Interviewer: The target is a C-type lectin domain-containing protein from Decapoda.

Target sequence: MGVQTVVVALLSLAAAGVHGCSPGFHDIGGQCFGFRSELTVTWEEARDLCTQMGSNTVLASVKSPDTHRDIYEYIIAYGLGGSFWLGASDMAVEGDWHWMDGSRVARGTPYWAIHSSFTGWIQEPDGDAEENCLALDSSRKYYFNDLSCSLLHHALCEERL

Starting binder: QYLRYFFPYDLDDPEDLEEFKARLDLYQETLEEYIESGEEDTEDYQYFKEFFDDYEEFYNSLQ

Predicted structure:
């Protein structure tokens, strides 16, 4: 049974609608993000969790380096920890990463992680057919990484306006 | 403020500096791929090129 059995209402940030984001969402770069760091779920569970939060809520897309930086800074500033699922996969066509809206995830740097191997530095995604889901990977300094969809991570939700 | 972009590195850590250098090399390869696929006229390419130039200038200032 996952950690989903207890639905924690969006906490703490009972900000009035003054900023345009619903309670539990944070205005970051003009977008509204919900950091579901109170639980860990599979990618598909994260997707479903976000859509159940509201009719316009989905797993987040990160399409600007400025937004990427601000999300990172939020995670660090509040000590959230752990990796966060994002709204992209290559399950339809291996190697072809798409956001929930069908647009392509930008290739390579500046978003994707790199790691050192025997043969030098390797740019993610490294093409493993068993790693089809996108996360902000805490073990990779919160760069993008392709991970197994069955792993349990936090969810980053976005309220589309 | 001198880097408006995502920069999770500790410049006093030699491993972070090595990774940053490697990232710049791979960033350049990414830009070349955009050119080869005919995407150099896109806003994405222009934005990423500006990003790379700022990162490279910053890295060179550390040498």
């Amino acid at each position: 049974m996952g950690v989903q059995t207890v639905v924690v209402a969006l906490l703490s940030l009972a900000a009035a609608g003054v900023h345009g984001c619903s309670p539990g969402f944070h205005d970051i770069g003009g977008q509204c993000f919900g950091f579901r760091s109170e639980l860990t779920v599979t990618w598909e569970e994260a997707r479903d969790l976000c859509t159940q939060m509201g009719s316009n809520t989905v797993l987040a897309s990160v399409k600007s380096p400025d937004t990427h930086r601000d999300i990172y800074e939020y995670i660090i500033a509040y000590g959230l920890g752990g990796s966060f699922w994002l709204g992209a996969s290559d399950m339809a066509v291996e190697g072809d990463w798409h956001w929930m809206d069908g647009s392509r995830v930008a290739r390579g740097t500046p978003y994707w992680a790199i790691h050192s191997s025997f043969t030098g530095w390797i740019q993610e995604p490294d093409g493993d057919a068993e790693e089809n889901c996108l996360a902000l990977d805490s073990s990779r300094k919160y760069y993008f990484n392709d991970l197994s969809c069955s792993l349990l991570h936090h969810a980053l939700c976005e309220e589309r306006l | 403020q001198y880097l408006r972009y995502f920069f999770p590195y500790d410049l006093d850590d030699p491993e972070d500096l090595e990774e940053f250098k490697a990232r710049l090399d791979l960033y350049q390869e990414t830009l070349e791929e955009y050119i080869e696929s005919g995407e150099e006229d896109t806003e994405d390419y222009q934005y990423f090129k500006e990003f790379f130039d700022d990162y490279e200038e910053f890295y060179n200032s550390l040498q």

Designer: Structures and outcomes alike are computed here, not measured in an assay.

Interviewer: How is predicted binding affected by asparagine in place of the binder's Leu3 and tyrosine in place of its Phe51?

Designer: Positively, so this becomes the template. Asn3 grazes the target's Arg69, where leucine had no steady contact. Tyr51 keeps the ring against the target's Pro65 and also reaches Pro110. Either edit could be responsible.

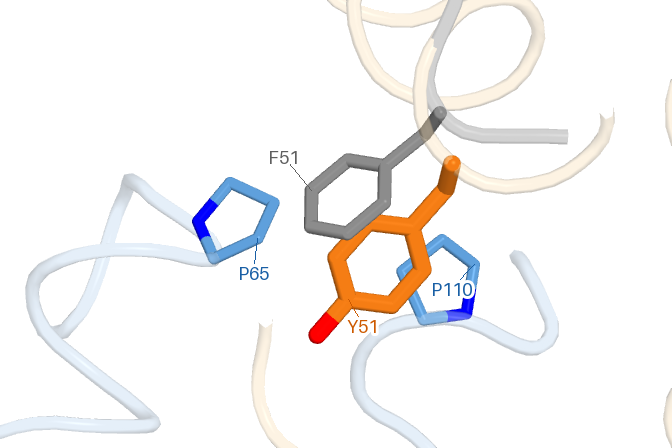
Tyrosine in place of Phe51 near Pro65 and Pro110, with the old side chain gray, the new one orange and target residues blue. Throughout, dashed lines are the polar contacts of just the one model drawn; a bond that most other predictions lack is treated as absent in the text.

Interviewer: Do aspartate in place of Ser37 and leucine in place of Phe48 weaken predicted binding?

Designer: No, it looks unaffected, and the template stays. Asp37 forms a salt bridge with the target's Arg107, while the smaller Leu48 gives up most of the ring's packing around the target's Pro110. Gain and loss may cancel.

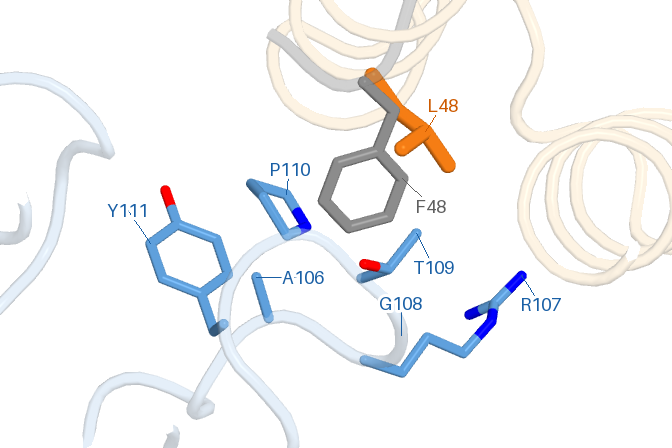
Leucine in place of Phe48, beside target residues Ala106 to Tyr111.

Interviewer: With phenylalanine in place of both Tyr27 and Tyr34, does the modelled binder attach better?

Designer: No, less well. Both lose a hydroxyl: position 27 leaves the target's Pro110, and position 34 no longer hydrogen-bonds to the target's Arg107 backbone. The binder's Phe6 also loses packing, so the cause may not be local.

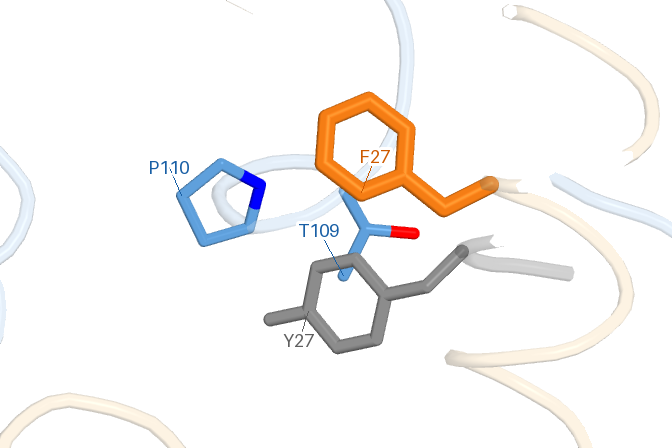
Phenylalanine in place of Tyr27, with the target's Thr109 and Pro110.

Interviewer: Is the variant with methionine in place of Tyr27 and valine in place of Thr30 a stronger predicted binder?

Designer: No, it binds about as well. Met27 touches the target's Thr109 but not Pro110. Val30 swaps a hydrogen bond to Thr109 for packing against neighboring Gly108. Neither lost contact seems essential.

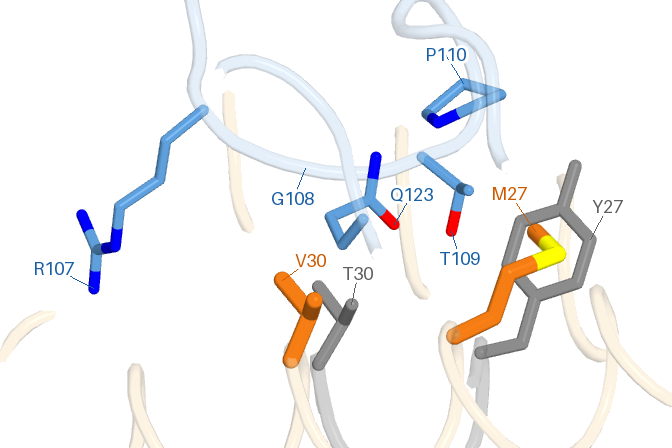
Methionine in place of Tyr27 and valine in place of Thr30, near the target's Gly108, Thr109 and Pro110.

Interviewer: Could isoleucine in place of Phe6 and methionine in place of Tyr34 boost binding?

Designer: No, they are expected to reduce it greatly. Phe6, in the binder's opening loop, lies against the target's His68, Arg69, Tyr72, Tyr142 and Tyr143. Isoleucine holds none of these, suggesting that this aromatic-rich patch suits a flat ring. Met34 also loses the hydrogen bond to the target's Arg107.

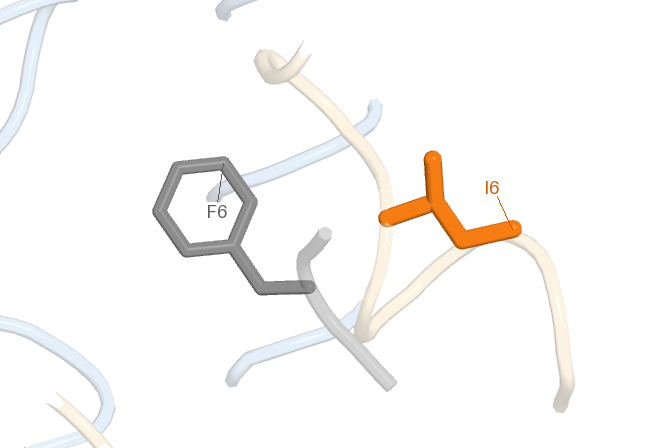
Isoleucine in place of Phe6, with the old binder laid onto the new pose and no target residue close enough to draw.

Interviewer: What is the impact of alanine in place of Arg23 and phenylalanine in place of Tyr51?

Designer: Predicted binding strength decreases. From the first helix, Arg23 hydrogen-bonds to the target's Tyr143 and the backbone of Thr109 and Trp112. Alanine merely brushes the target's Ile114. Phe51 keeps tyrosine's contacts, so the missing arginine is the likelier cause.

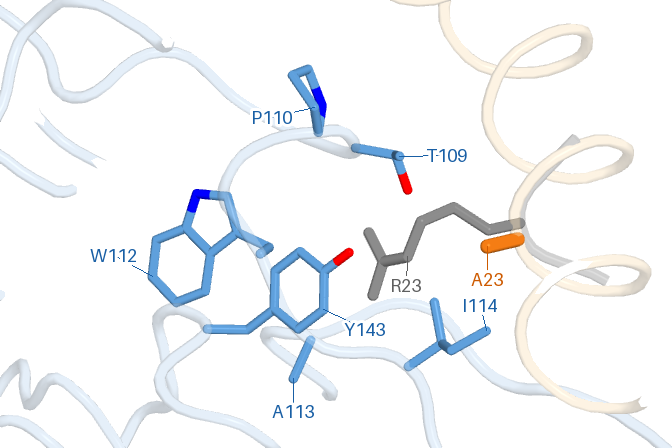
Alanine in place of Arg23, with the target's Thr109, Trp112, Ile114 and Tyr143.

Interviewer: How do methionine in place of Glu19 and tryptophan in place of Leu26 affect predicted binding?

Designer: Negatively. Trp26 extends beyond the target's Ile114 to Trp121, Ile122 and Gln123, while Met19 trades Ile114 for the target's Lys141. But the binder's Phe6 loses much of its packing, which may outweigh the added surface.

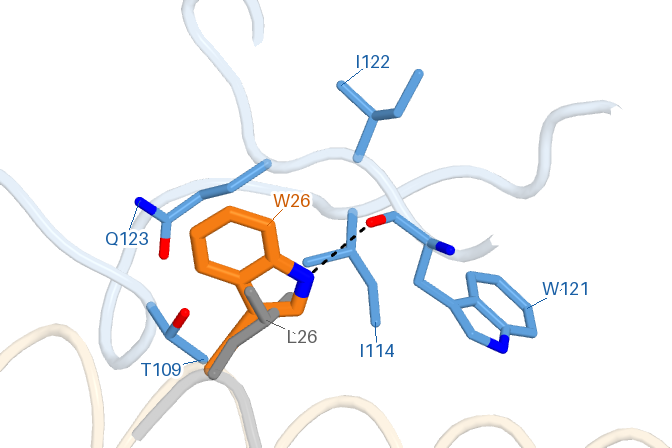
Tryptophan in place of Leu26, with the target's Ile114, Trp121, Ile122 and Gln123.

Interviewer: Do phenylalanine in place of Pro8 and glutamine in place of Arg23 weaken binding?

Designer: Yes, sharply, in the prediction. Phe8 spreads onto the target's His68 and Arg69, apparently displacing the binder's Phe6. The shorter Gln23 bonds to the target's Thr109 but misses Trp112 and Tyr143.

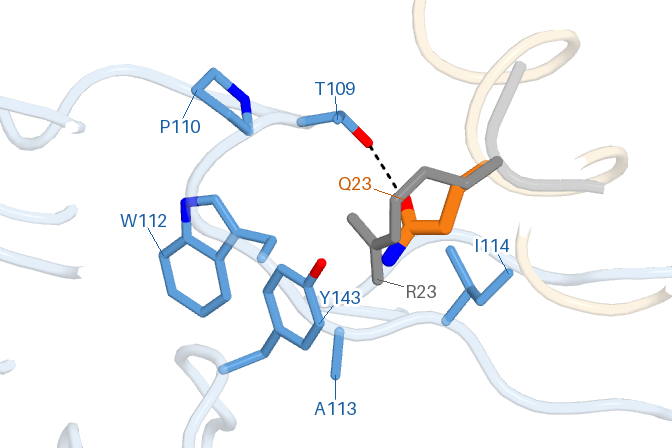
Glutamine in place of Arg23, with the target's Thr109, Trp112, Ile114 and Tyr143.

Interviewer: After phenylalanine in place of Leu26 and aspartate in place of Ser37, is attachment predicted to improve?

Designer: No, it is about as before, so the template stands. Phe26 adds packing on the target's Trp121 to Gln123 strand, and Asp37 again pairs with the target's Arg107. The binder's Arg23 loses its bond to the target's Tyr143, perhaps offsetting them.

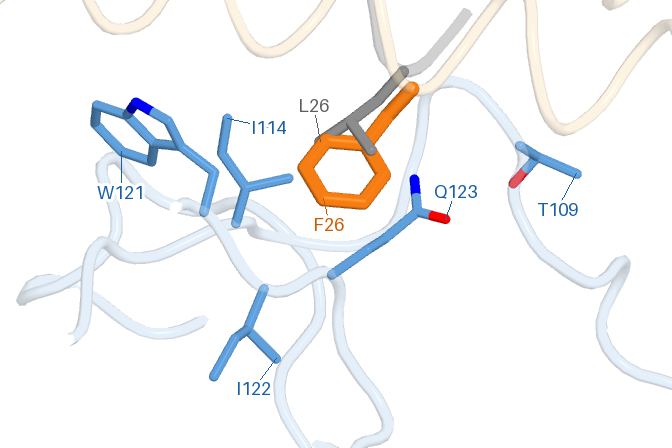
Phenylalanine in place of Leu26, with the target's Ile114, Trp121, Ile122 and Gln123.

Interviewer: Do tyrosine in place of Ala22 and arginine in place of Tyr51 make a stronger binder?

Designer: No, a far weaker one by prediction. Tyr22 adds a hydrogen bond to the backbone of the target's Trp121. Arg51 abandons the target's prolines and pairs with Asp66, but sits near the like-charged Arg69. That repulsion may hurt, as may the binder's Phe6 slipping again.

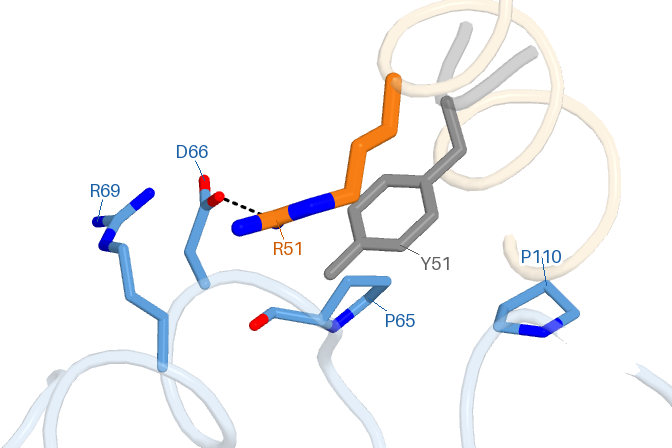
Arginine in place of Tyr51, with the target's Pro65, Asp66, Arg69 and Pro110.

Interviewer: Could aspartate in place of Glu15 and glutamine in place of Tyr27 boost binding?

Designer: No, it is expected to stay level, and neither edit is kept. Position 15 has no steady contact either way. Gln27 exchanges packing on the target's Pro110 for a hydrogen bond to Thr109, seemingly an even trade.

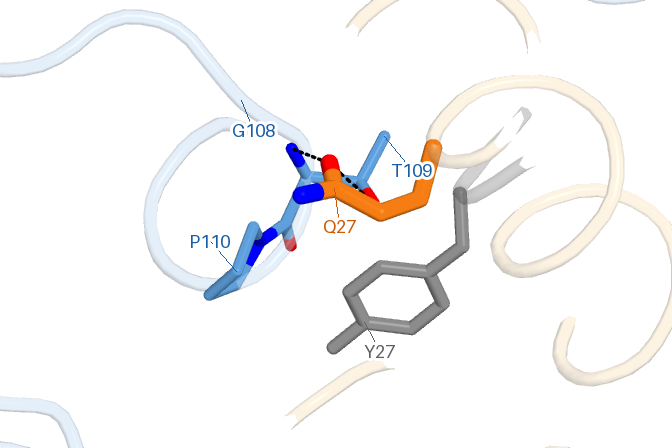
Glutamine in place of Tyr27, with the target's Gly108, Thr109 and Pro110.

Interviewer: What is the impact of asparagine in place of Tyr27 and leucine in place of Phe48?

Designer: Predicted binding strength increases greatly, making this the new template. Asn27 hydrogen-bonds to both the side chain and backbone of the target's Thr109, while Leu48 retains only Pro110. The binder's Asn3, Phe6 and Arg23 also gain bonds through their backbones. The shorter amide may fit more closely than glutamine, and Leu48 brought no gain alongside Asp37. That points toward Asn27, though the edits may work together.

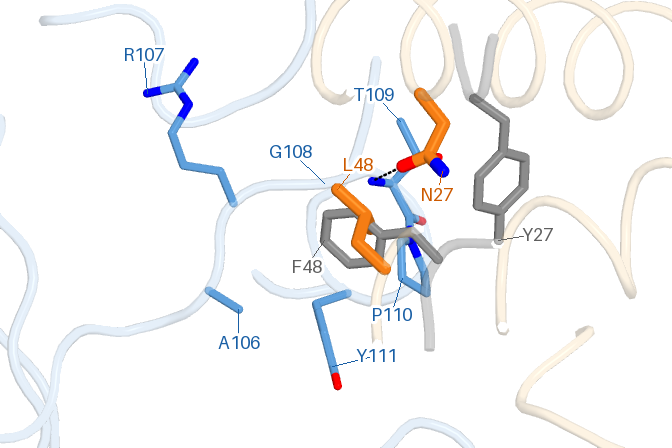
Asparagine in place of Tyr27 and leucine in place of Phe48, near the target's Thr109, Pro110 and Tyr111.

Interviewer: How is predicted binding affected by tryptophan in place of Phe6 and phenylalanine in place of Arg23?

Designer: Very negatively. Trp6 finds no steady contact, so an aromatic ring is apparently not enough, and size may matter. Phe23 still lies against the target's Thr109, Ile114 and Tyr143 but makes none of arginine's hydrogen bonds.

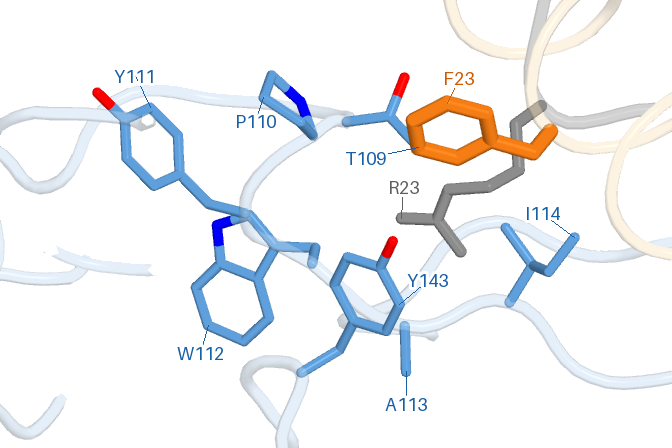
Phenylalanine in place of Arg23, with the target's Thr109, Pro110, Ile114 and Tyr143.

Interviewer: Do tyrosine in place of Arg23 and aspartate in place of Glu33 weaken predicted binding?

Designer: Yes, severely. Tyr23 keeps a bond to the target's Trp112 backbone but loses those to Thr109 and Tyr143, and the binder's Asn27 loses its bond to that threonine's backbone. Position 33 only skims the target's Arg107 either way. Arginine's long reach and multiple donors seem hard to replace.

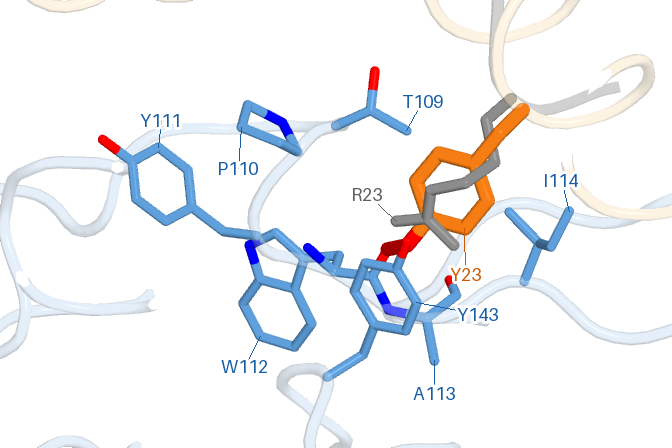
Tyrosine in place of Arg23, with the target's Thr109, Trp112, Ala113, Ile114 and Tyr143.

Interviewer: With glutamine in place of Tyr5 and methionine in place of Glu19, does the modelled binder attach better?

Designer: No, far less well. Gln5 loses tyrosine's packing on the target's Pro65 and Asp66, and the surrounding binder loop loses backbone hydrogen bonds. Met19 touches the target's Ile114 and Trp121 as glutamate does. The loop is the visible change, but both Met19 variants fare worse, so that edit may contribute.

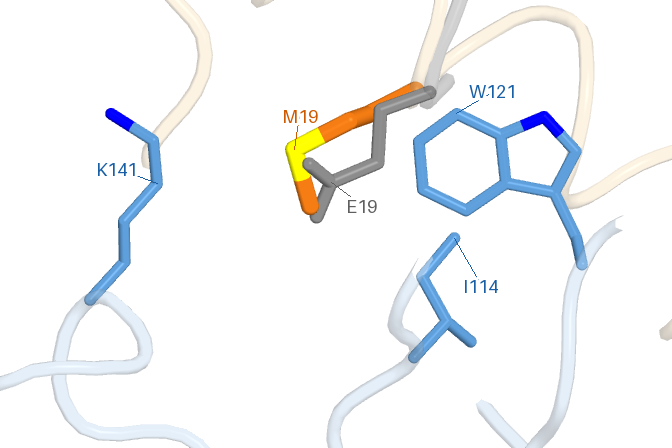
Methionine in place of Glu19, with the target's Ile114, Trp121 and Lys141.

Interviewer: Is the variant with tyrosine in place of Asp16 and arginine in place of Glu18 a stronger binder?

Designer: No, it is predicted to be much weaker. Tyr16 forfeits the salt bridge to the target's Lys141, and Arg18 mostly lifts off the target's Trp121. Removing two acids near that lysine plausibly hurts, and the binder's opening loop also loses its hold on the target's Pro65.

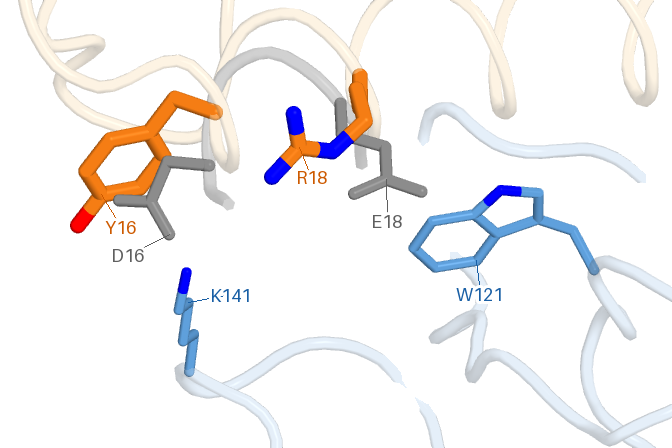
Tyrosine in place of Asp16 and arginine in place of Glu18, with the target's Trp121 and Lys141.

Interviewer: Which design comes out best?

Designer: The template from step twelve, predicted to bind far better than the start. It carries Asn3, Asn27, Leu48 and Tyr51.

Final binder: QYNRYFFPYDLDDPEDLEEFKARLDLNQETLEEYIESGEEDTEDYQYLKEYFDDYEEFYNSLQ

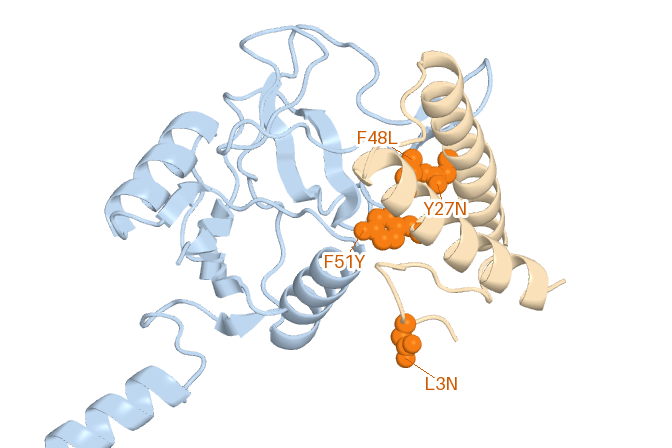
The final complex, with the target pale blue, the binder pale orange and side chains that differ from the start as orange spheres.

Interviewer: What does this target want from a binder?

Designer: The predictions favor phenylalanine at binder position 6 against the target's His68, Arg69, Tyr72, Tyr142 and Tyr143, with Tyr5 and Pro8 nearby in the loop. They favor arginine at 23 and a short amide at 27, hydrogen-bonding to the target's Thr109 loop. Supporting positions appear to suit an acid at 16 for the target's Lys141, glutamates at 18 and 19 by its Trp121, and a ring at 51 on its Pro65.

They argue against replacing Arg23, dislodging Phe6 or putting positive charge near the target's Arg69. Extra bulk at binder positions 22 and 26 adds contacts without a predicted gain. Since edits come in pairs, each single-position preference remains an inference.